# Fitting a minibinder to the strands and loops of FlbD

The target, flagellar protein FlbD from Micrococcaceae (possibly one domain of it): MIVVTTLNGRPAAVNAELVERIHENPDTTLVLVDGKRLVVRESMAEVIALVDQAKARVLRLAAHSPEGSLPEDSSPKDCSLPEPHSGERAPGEPDPTASDAEKIGR

The starting design, a helical minibinder of 82 residues: PLKYLKNLSSEIYYFFKELAKIAGLEGAESIEDILRLFIKNAKNPERTFDILSKDIYGEEYDKHSDIIKEAREIFKAVIKNQ

Folding the sequences together gives this model.
């Protein structure tokens, strides 16, 4: 999303992905993919910069979010770590039936 | 109030309401208010008015030439009374 300023000075949020074309003569008009138009106070260069900055913010957030950057960092390797629970399979349990271990112990 | 803003046809009201939508001026109370805000805030009100006239009607622009001409005269009258 980007925030632009309409001619009456009020903010309007526009989905940058829906902006199909930008015209500047010298007033800037956004043409949306559905054919709707909006005149804005920003220049064409300013709208382009806003779109680019919005993309950069999303990429930066993804790089700083542990879950967003690499969900695989919650990786199976941590899951294999639980073999330290191998202590729970304490010795003396070669026998599958001994699983009564009671559940216990290893 | 301007004399040109009296007894406007429904087609002229439609044109200026569509202009207001594109310009983000829908909160204005009257056609005069729409035009004064547009003229005050646009960088080139006359050129932008002509561009939006084409945008409002698209392929039907030529069929509405009389309406657009009348709306343009009203617009220019508001400019003179700024």
């Amino acid at each position: 999303m980007i925030v632009v300023t309409t001619l009456n000075g009020r903010p309007a949020a526009v989905n940058a992905e829906l902006v199909e074309r930008i015209h500047e003569n010298p007033d800037t008009t956004l043409v949306l993919v559905d054919g709707k138009r909006l005149v804005v106070r920003e220049s064409m260069a300013e709208v382009i910069a806003l779109v680019d900055q919005a993309k950069a913010r999303v990429l930066r957030l993804a790089a700083h979010s542990p879950e967003g950057s690499l969900p695989e960092d919650s990786s199976p390797k941590d899951c294999s770590l639980p073999e330290p629970h191998s202590g729970e399979r304490a010795p003396g349990e070669p026998d599958p039936t001994a699983s009564d271990a009671e559940k216990i112990g290893r | 109030p301007l004399k040109y803003l009296k007894n406007l046809s429904s087609e002229i009201y439609y044109f200026f309401k569509e202009l207001a939508k594109i310009a983000g001026l829908e909160g204005a109370e009257s056609i005069e208010d729409i035009l004064r805000l547009f003229i005050k805030n646009a960088k080139n009100p006359e050129r932008t008015f002509d561009i939006l006239s084409k945008d409002i009607y698209g392929e039907e622009y030529d069929k509405h030439s009389d309406i657009i001409k009348e709306a343009r005269e009203i617009f220019k009258a508001v400019i003179k009374n700024q």

The site combines a strand carrying the target's R37 and V39 with two loops, one holding L7 and N8, the other N25, P26 and D27. The binder's helix 1 meets the strand, where its I22 makes a backbone hydrogen bond with the target's V39. Helix 2 lies against the target's L7, the following loop meets P26 and D27, and helix 3 reaches from N25 to R37.

All structures and outcomes here are computed, and none has been confirmed by experiment. Each mutant is built on the working design, the best so far, and compared with it.

## Helices 1 and 3 against the target's strands

A23L gives a predicted gain. In helix 1, the binder's A23 only grazes the target's T6, L7 and V39, whereas leucine rests against V39. The longer nonpolar side chain probably fills space that alanine leaves open. The binder's L25 loses its contact with the target's L7, and L52 its contact with V39, but the trade is favorable and A23L enters the working design.

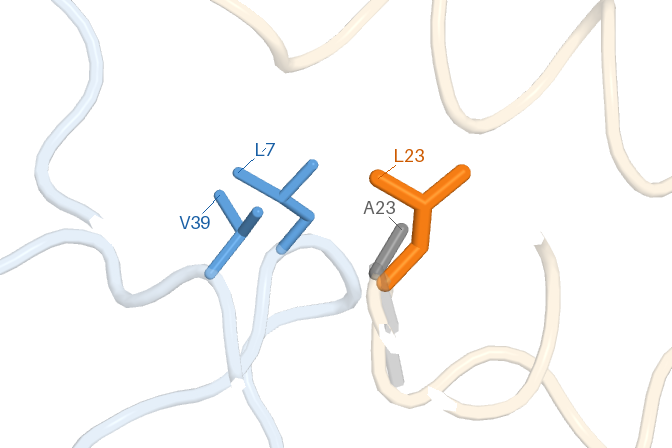
A23L beside the target's L7 and V39, with the old side chain in gray, the new one in orange and target residues in blue. Each close-up shows one of several predicted models, with close polar atoms joined by dashes; the text counts only contacts that most of the models share.

I51Y scores about level with the working design. On helix 3, isoleucine sits against the target's N25. Tyrosine instead lies on the target's H23 and T29 and hydrogen bonds to R37, while the binder's R47 picks up a hydrogen bond to N25. The added contacts bring no clear benefit, and I51 stays.

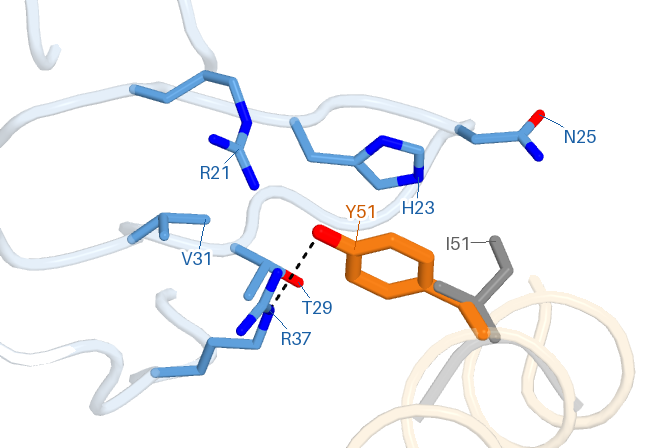
I51Y among the target's R21, H23, N25, T29, V31 and R37.

## The loop after helix 2 and the helices around it

K43F + N44D + P45R produces a large predicted loss. The binder's K43 and N44 both touch the target's P26 and hydrogen bond through their backbones to D27, which P45 just brushes from the start of helix 3. The mutant cannot be placed reliably on the target. Swapping a positive charge for a negative one near D27 may hurt, as may losing a rigid proline, but these effects cannot be separated.

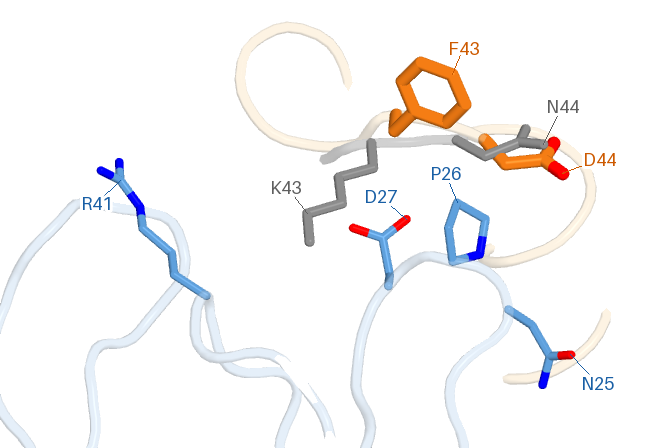
K43F + N44D overlaid on the working design's pose, near the target's N25, P26, D27 and R41.

L37I + N44H + D55A is predicted to stabilize the complex. In helix 2, the binder's I37 reaches the target's N8, where leucine has no consistent partner. H44 keeps asparagine's contacts with the target's P26 and D27. In helix 3, A55 still touches the target's R37 but gives up aspartate's salt bridge, and the binder's L52 returns to V39. Better packing may outweigh the lost charge pair, though no single substitution can take the credit. All three are carried forward.

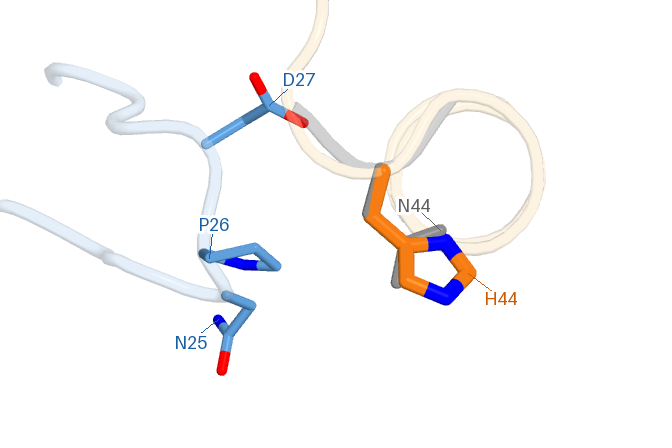
N44H next to the target's N25, P26 and D27.

F38K scores far below the working design. The binder's F38, in helix 2, leans on the target's L7, and with lysine there the prediction finds no dependable binding arrangement. A charged side chain is a poor partner for leucine, and removing the ring may also disturb the binder's own core.

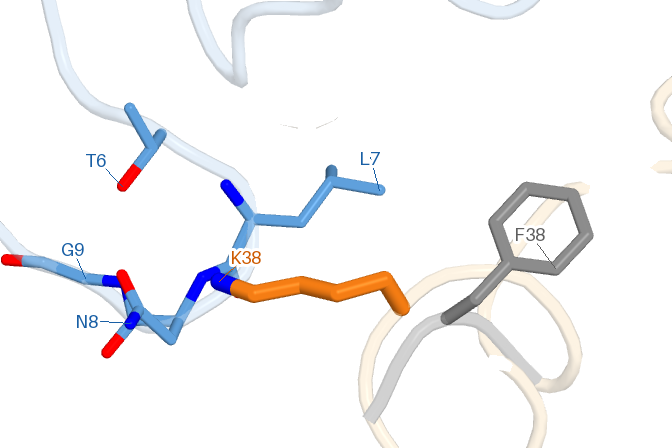
F38K overlaid on the working design's pose, beside the target's T6, L7, N8 and G9.

## Helix 1 and its neighbors at the target's R37 and V39

With L23A + S53A + E73K, the result is a predicted loss. Back at alanine, the binder's position 23 trades its packing against the target's V39 for glancing contacts. Positions 53 and 73, in helices 3 and 4, make no lasting contact before or after. The reversal of A23L is the likeliest cause, given the gain that substitution makes alone.

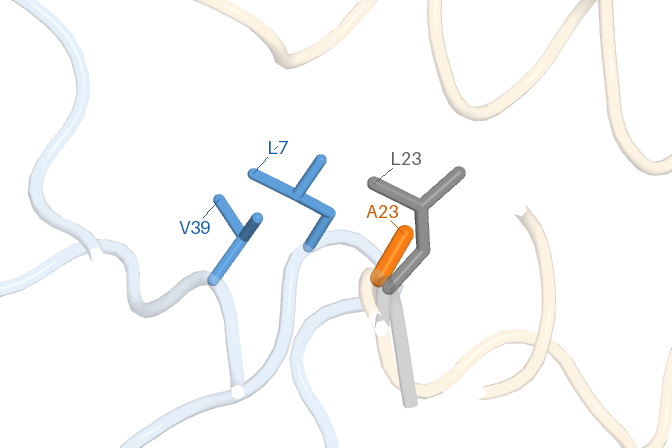
L23A near the target's L7 and V39.

I22F + R47M is predicted to destabilize the complex. The binder's F22 keeps the contact with the target's R37 and the backbone bond to V39, and extends to K36. M47 touches the target's N25 as arginine does, while the binder's F38 comes away from L7. The ring could be shifting the fit, or methionine could suit the polar N25 less well.

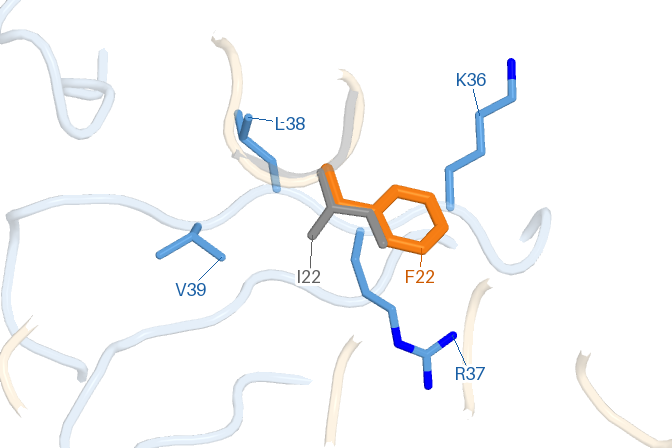
I22F along the target's K36, R37, L38 and V39.

For I22L + L25F + I51F, the predicted loss is large. The binder's L22 preserves isoleucine's contacts, and F25, in the loop after helix 1, stays on the target's N8. F51 moves from the target's N25 to H23 and T29, and the binder's R47 hydrogen bonds to N25. This resembles I51Y, except that phenylalanine has no hydroxyl to offer the target's R37. The contacts do not account for so steep a drop.

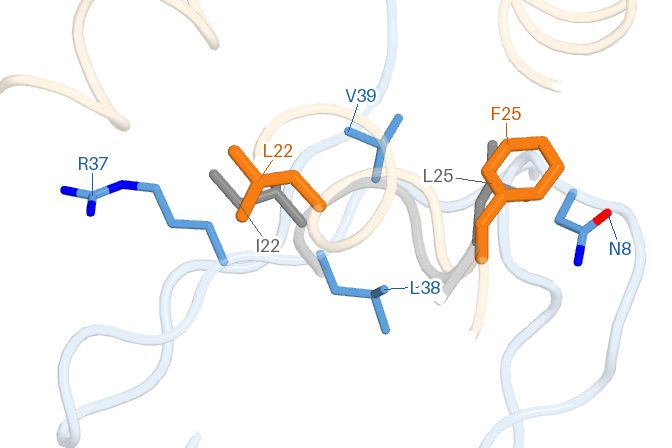
I22L + L25F with the target's N8, R37, L38 and V39.

K21V + K43G falls far below the working design in score. The binder's K21, in helix 1, only skims the target's R37 and L38, while K43 lies on P26 and D27. No trustworthy pose emerges for the mutant. Glycine removes that side-chain packing and may loosen the loop, and valine is less at home in a helix than lysine, so either could contribute.

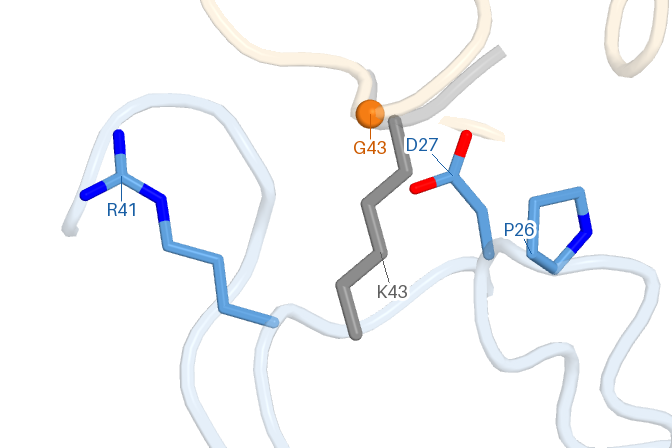
K43G beside the target's P26, D27 and R41.

L23M + L52I brings a predicted loss. Both of the binder's leucines press on the target's V39. After the change, M23 makes only faint contact with the target's T6, L7 and L38, and I52 hardly reaches V39. Both replacements are nonpolar, which suggests that shape matters here as well as hydrophobicity.

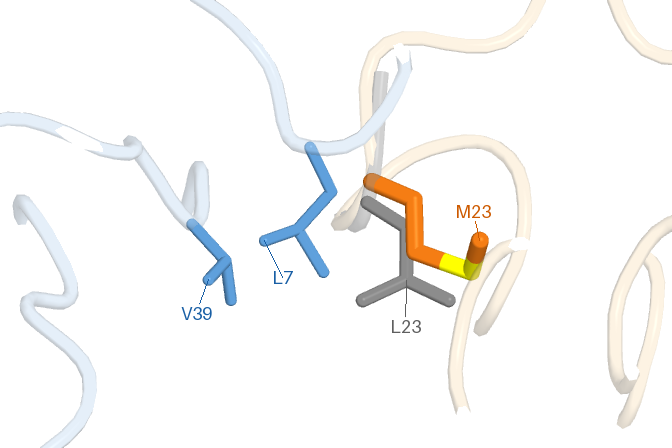
L23M near the target's L7 and V39.

## The binder's loops and helix 3

L25M + K43E + R47Y scores below the working design. Each new binder residue keeps its predecessor's partners on the target: M25 touches N8, E43 touches P26 and D27, and Y47 touches N25. The contacts therefore explain little. Charge is one possibility, since the mutant removes two positive side chains and places a negative one beside the target's D27.

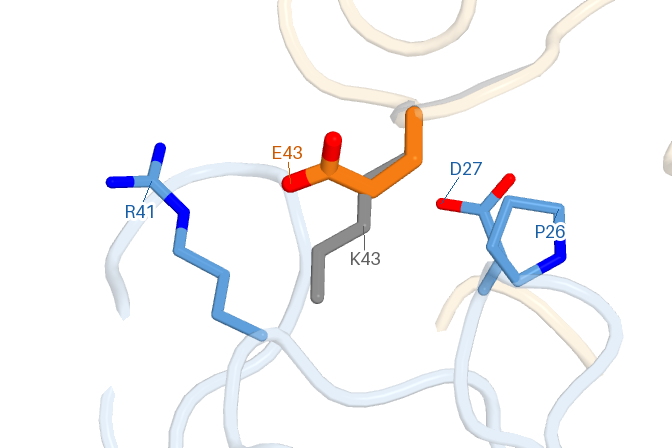
K43E beside the target's P26, D27 and R41.

A55S leaves the score essentially unchanged. Serine touches the target's R37 as alanine does, and its hydroxyl finds no hydrogen bond across the interface. Either small residue seems acceptable on this part of helix 3, and A55 remains.

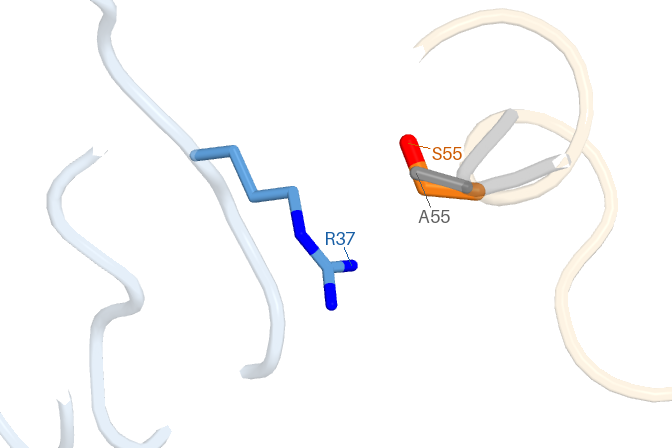
A55S next to the target's R37.

L5F + L52I + I79M yields neither a predicted gain nor a loss. The binder's positions 5, in a loop near the N terminus, and 79, in helix 4, have no regular contact with the target in either form. I52 draws back from the target's V39 and the binder's F38 leaves L7, at no evident net cost. None of the three is kept.

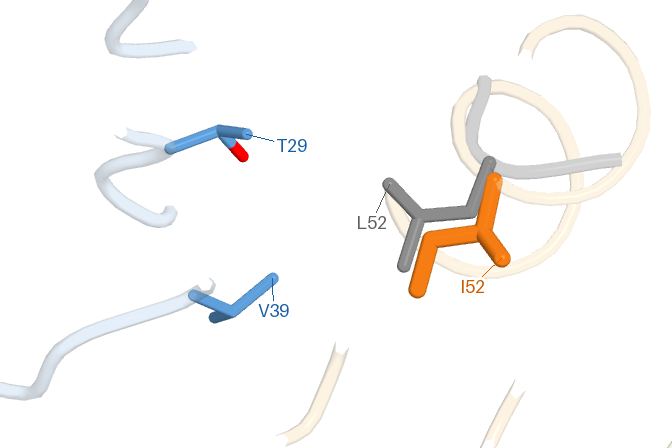
L52I, from the triple mutant, near the target's T29 and V39.

L52I alone scores on a par with the working design. Isoleucine again only brushes the target's V39, so close packing from the binder's position 52 appears dispensable while L23 is present. That points to L23M, alone or through the pairing, as the source of the loss in L23M + L52I. The working design keeps L52.

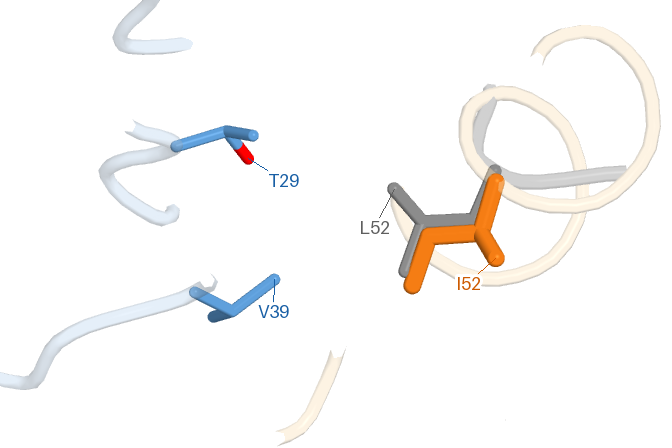
L52I as a single substitution, with the target's T29 and V39.

## Between the target's L7, D27 and V39

A42M is predicted to destabilize the complex severely. The binder's A42, in the loop after helix 2, sits just within reach of the target's L7 and D27. Methionine presses on both and on V39, and the binder's L23 gains a contact with L7. However, helix 2 loses the packing of I37 on the target's N8, and of F38 and N41 on L7. The longer side chain probably acts as a wedge, making its own contacts at its neighbors' expense.

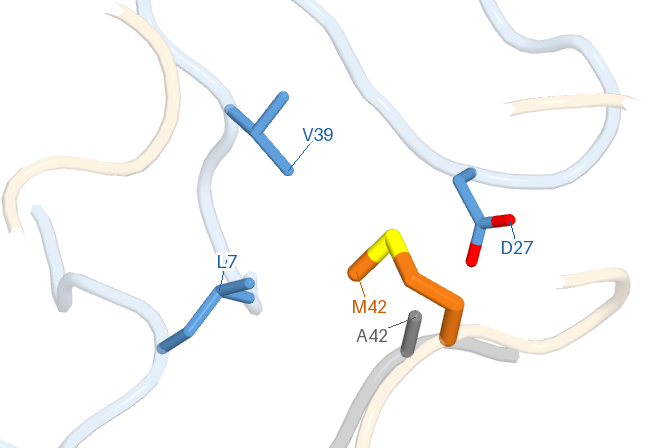
A42M among the target's L7, D27 and V39.

A large predicted loss follows from K21M + L25Q + A42K. Before the change, the binder's K21 skims the target's R37 and L38, L25 rests on N8, and A42 grazes L7 and D27. Afterward, the binder's position on the target is uncertain. Crowding by lysine at 42 would fit the result for A42M, although the other substitutions may add to it.

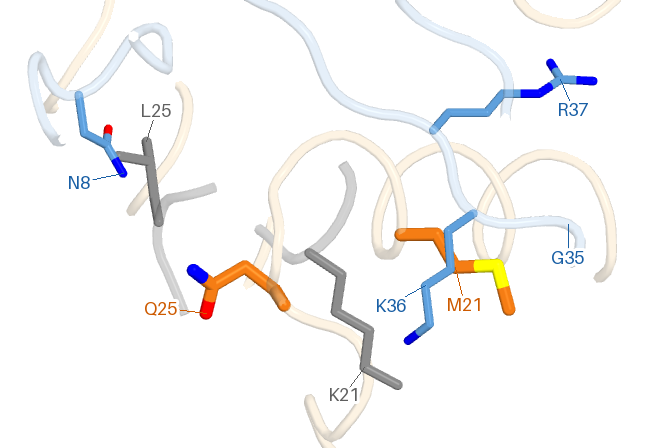
K21M + L25Q with the target's N8, G35, K36 and R37.

L23V + K43H scores far below the working design. The binder's V23 retains the contact with the target's V39 and adds L7, while H43 keeps lysine's contacts with P26 and D27. Nothing in these contacts explains the drop. Valine's weaker preference for helices and the loss of lysine's charge are both plausible contributors.

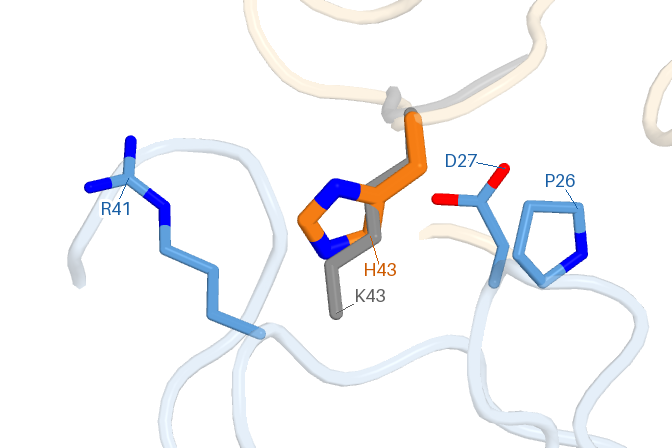
L23V's companion substitution, K43H, beside the target's P26, D27 and R41.

## Helix 3 across the target's H23, T29 and R37

I51Y + L52I delivers a predicted gain. The binder's Y51 leaves the target's N25 to lie across H23, T29 and R37, with a hydrogen bond to R37, and the binder's R47 hydrogen bonds to N25. I52 eases off the target's V39, and the binder's F38 loses touch with L7.

Each substitution is neutral alone, but I51Y's solo test comes before L37I + N44H + D55A. The tyrosine may therefore settle better because of I52, or because of an earlier change such as the smaller residue at 55. Both substitutions join the working design.

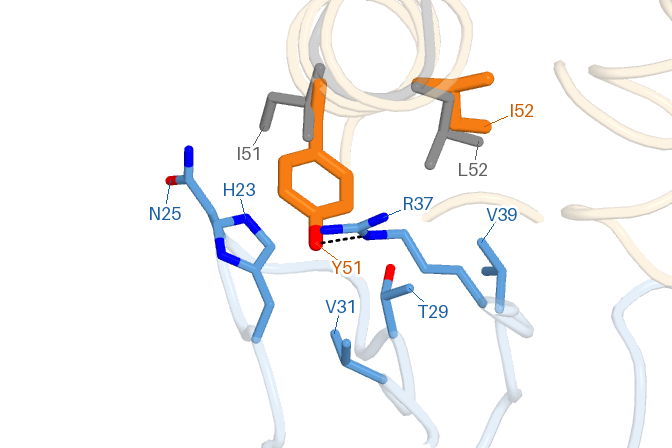
I51Y + L52I with the target's H23, N25, T29, V31, R37 and V39.

## What FlbD wants from a binder

The best design overall carries A23L + L37I + N44H + I51Y + L52I + D55A. It scores far above the starting design, and its interface is predicted with confidence.

Its sequence: PLKYLKNLSSEIYYFFKELAKILGLEGAESIEDILRIFIKNAKHPERTFDYISKAIYGEEYDKHSDIIKEAREIFKAVIKNQ

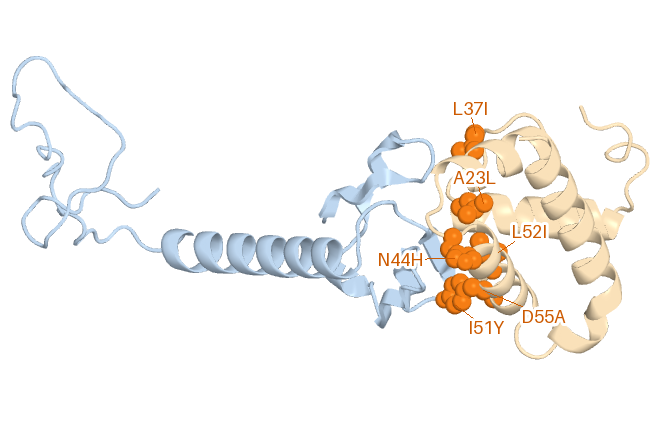
The whole final complex, with the target in pale blue, the binder in pale orange and side chains that differ from the start as orange spheres.

At the target's R37 and V39, the predictions favor nonpolar packing around a backbone hydrogen bond, supplied by the binder's I22 and L23. Leucine at 23 has the most direct support. On helix 3, they favor tyrosine at 51 together with isoleucine at 52, placing a ring over the target's H23 and T29 and a hydroxyl by R37. Alanine or serine suffices at the binder's position 55, with no salt bridge required.

At the target's loops, the favored design sets L25 and I37 against N8 and hydrogen bonds its N41 to the target's L7 backbone and R41. The binder's K43, H44 and T48 hydrogen bond to the target's D27, and its R47 to N25. Every mutant that replaces the binder's I22, L25, K43 or R47 scores lower, though always with other substitutions alongside, so keeping them is prudent rather than proven.

The clearest things to avoid are a long side chain at the binder's position 42, where alanine fits, and lysine in place of its F38. That ring no longer packs against the target in the final design, so its value may lie within the binder. More broadly, the predictions favor side chains that fill available space without displacing their neighbors, and extra contacts alone do not ensure a gain.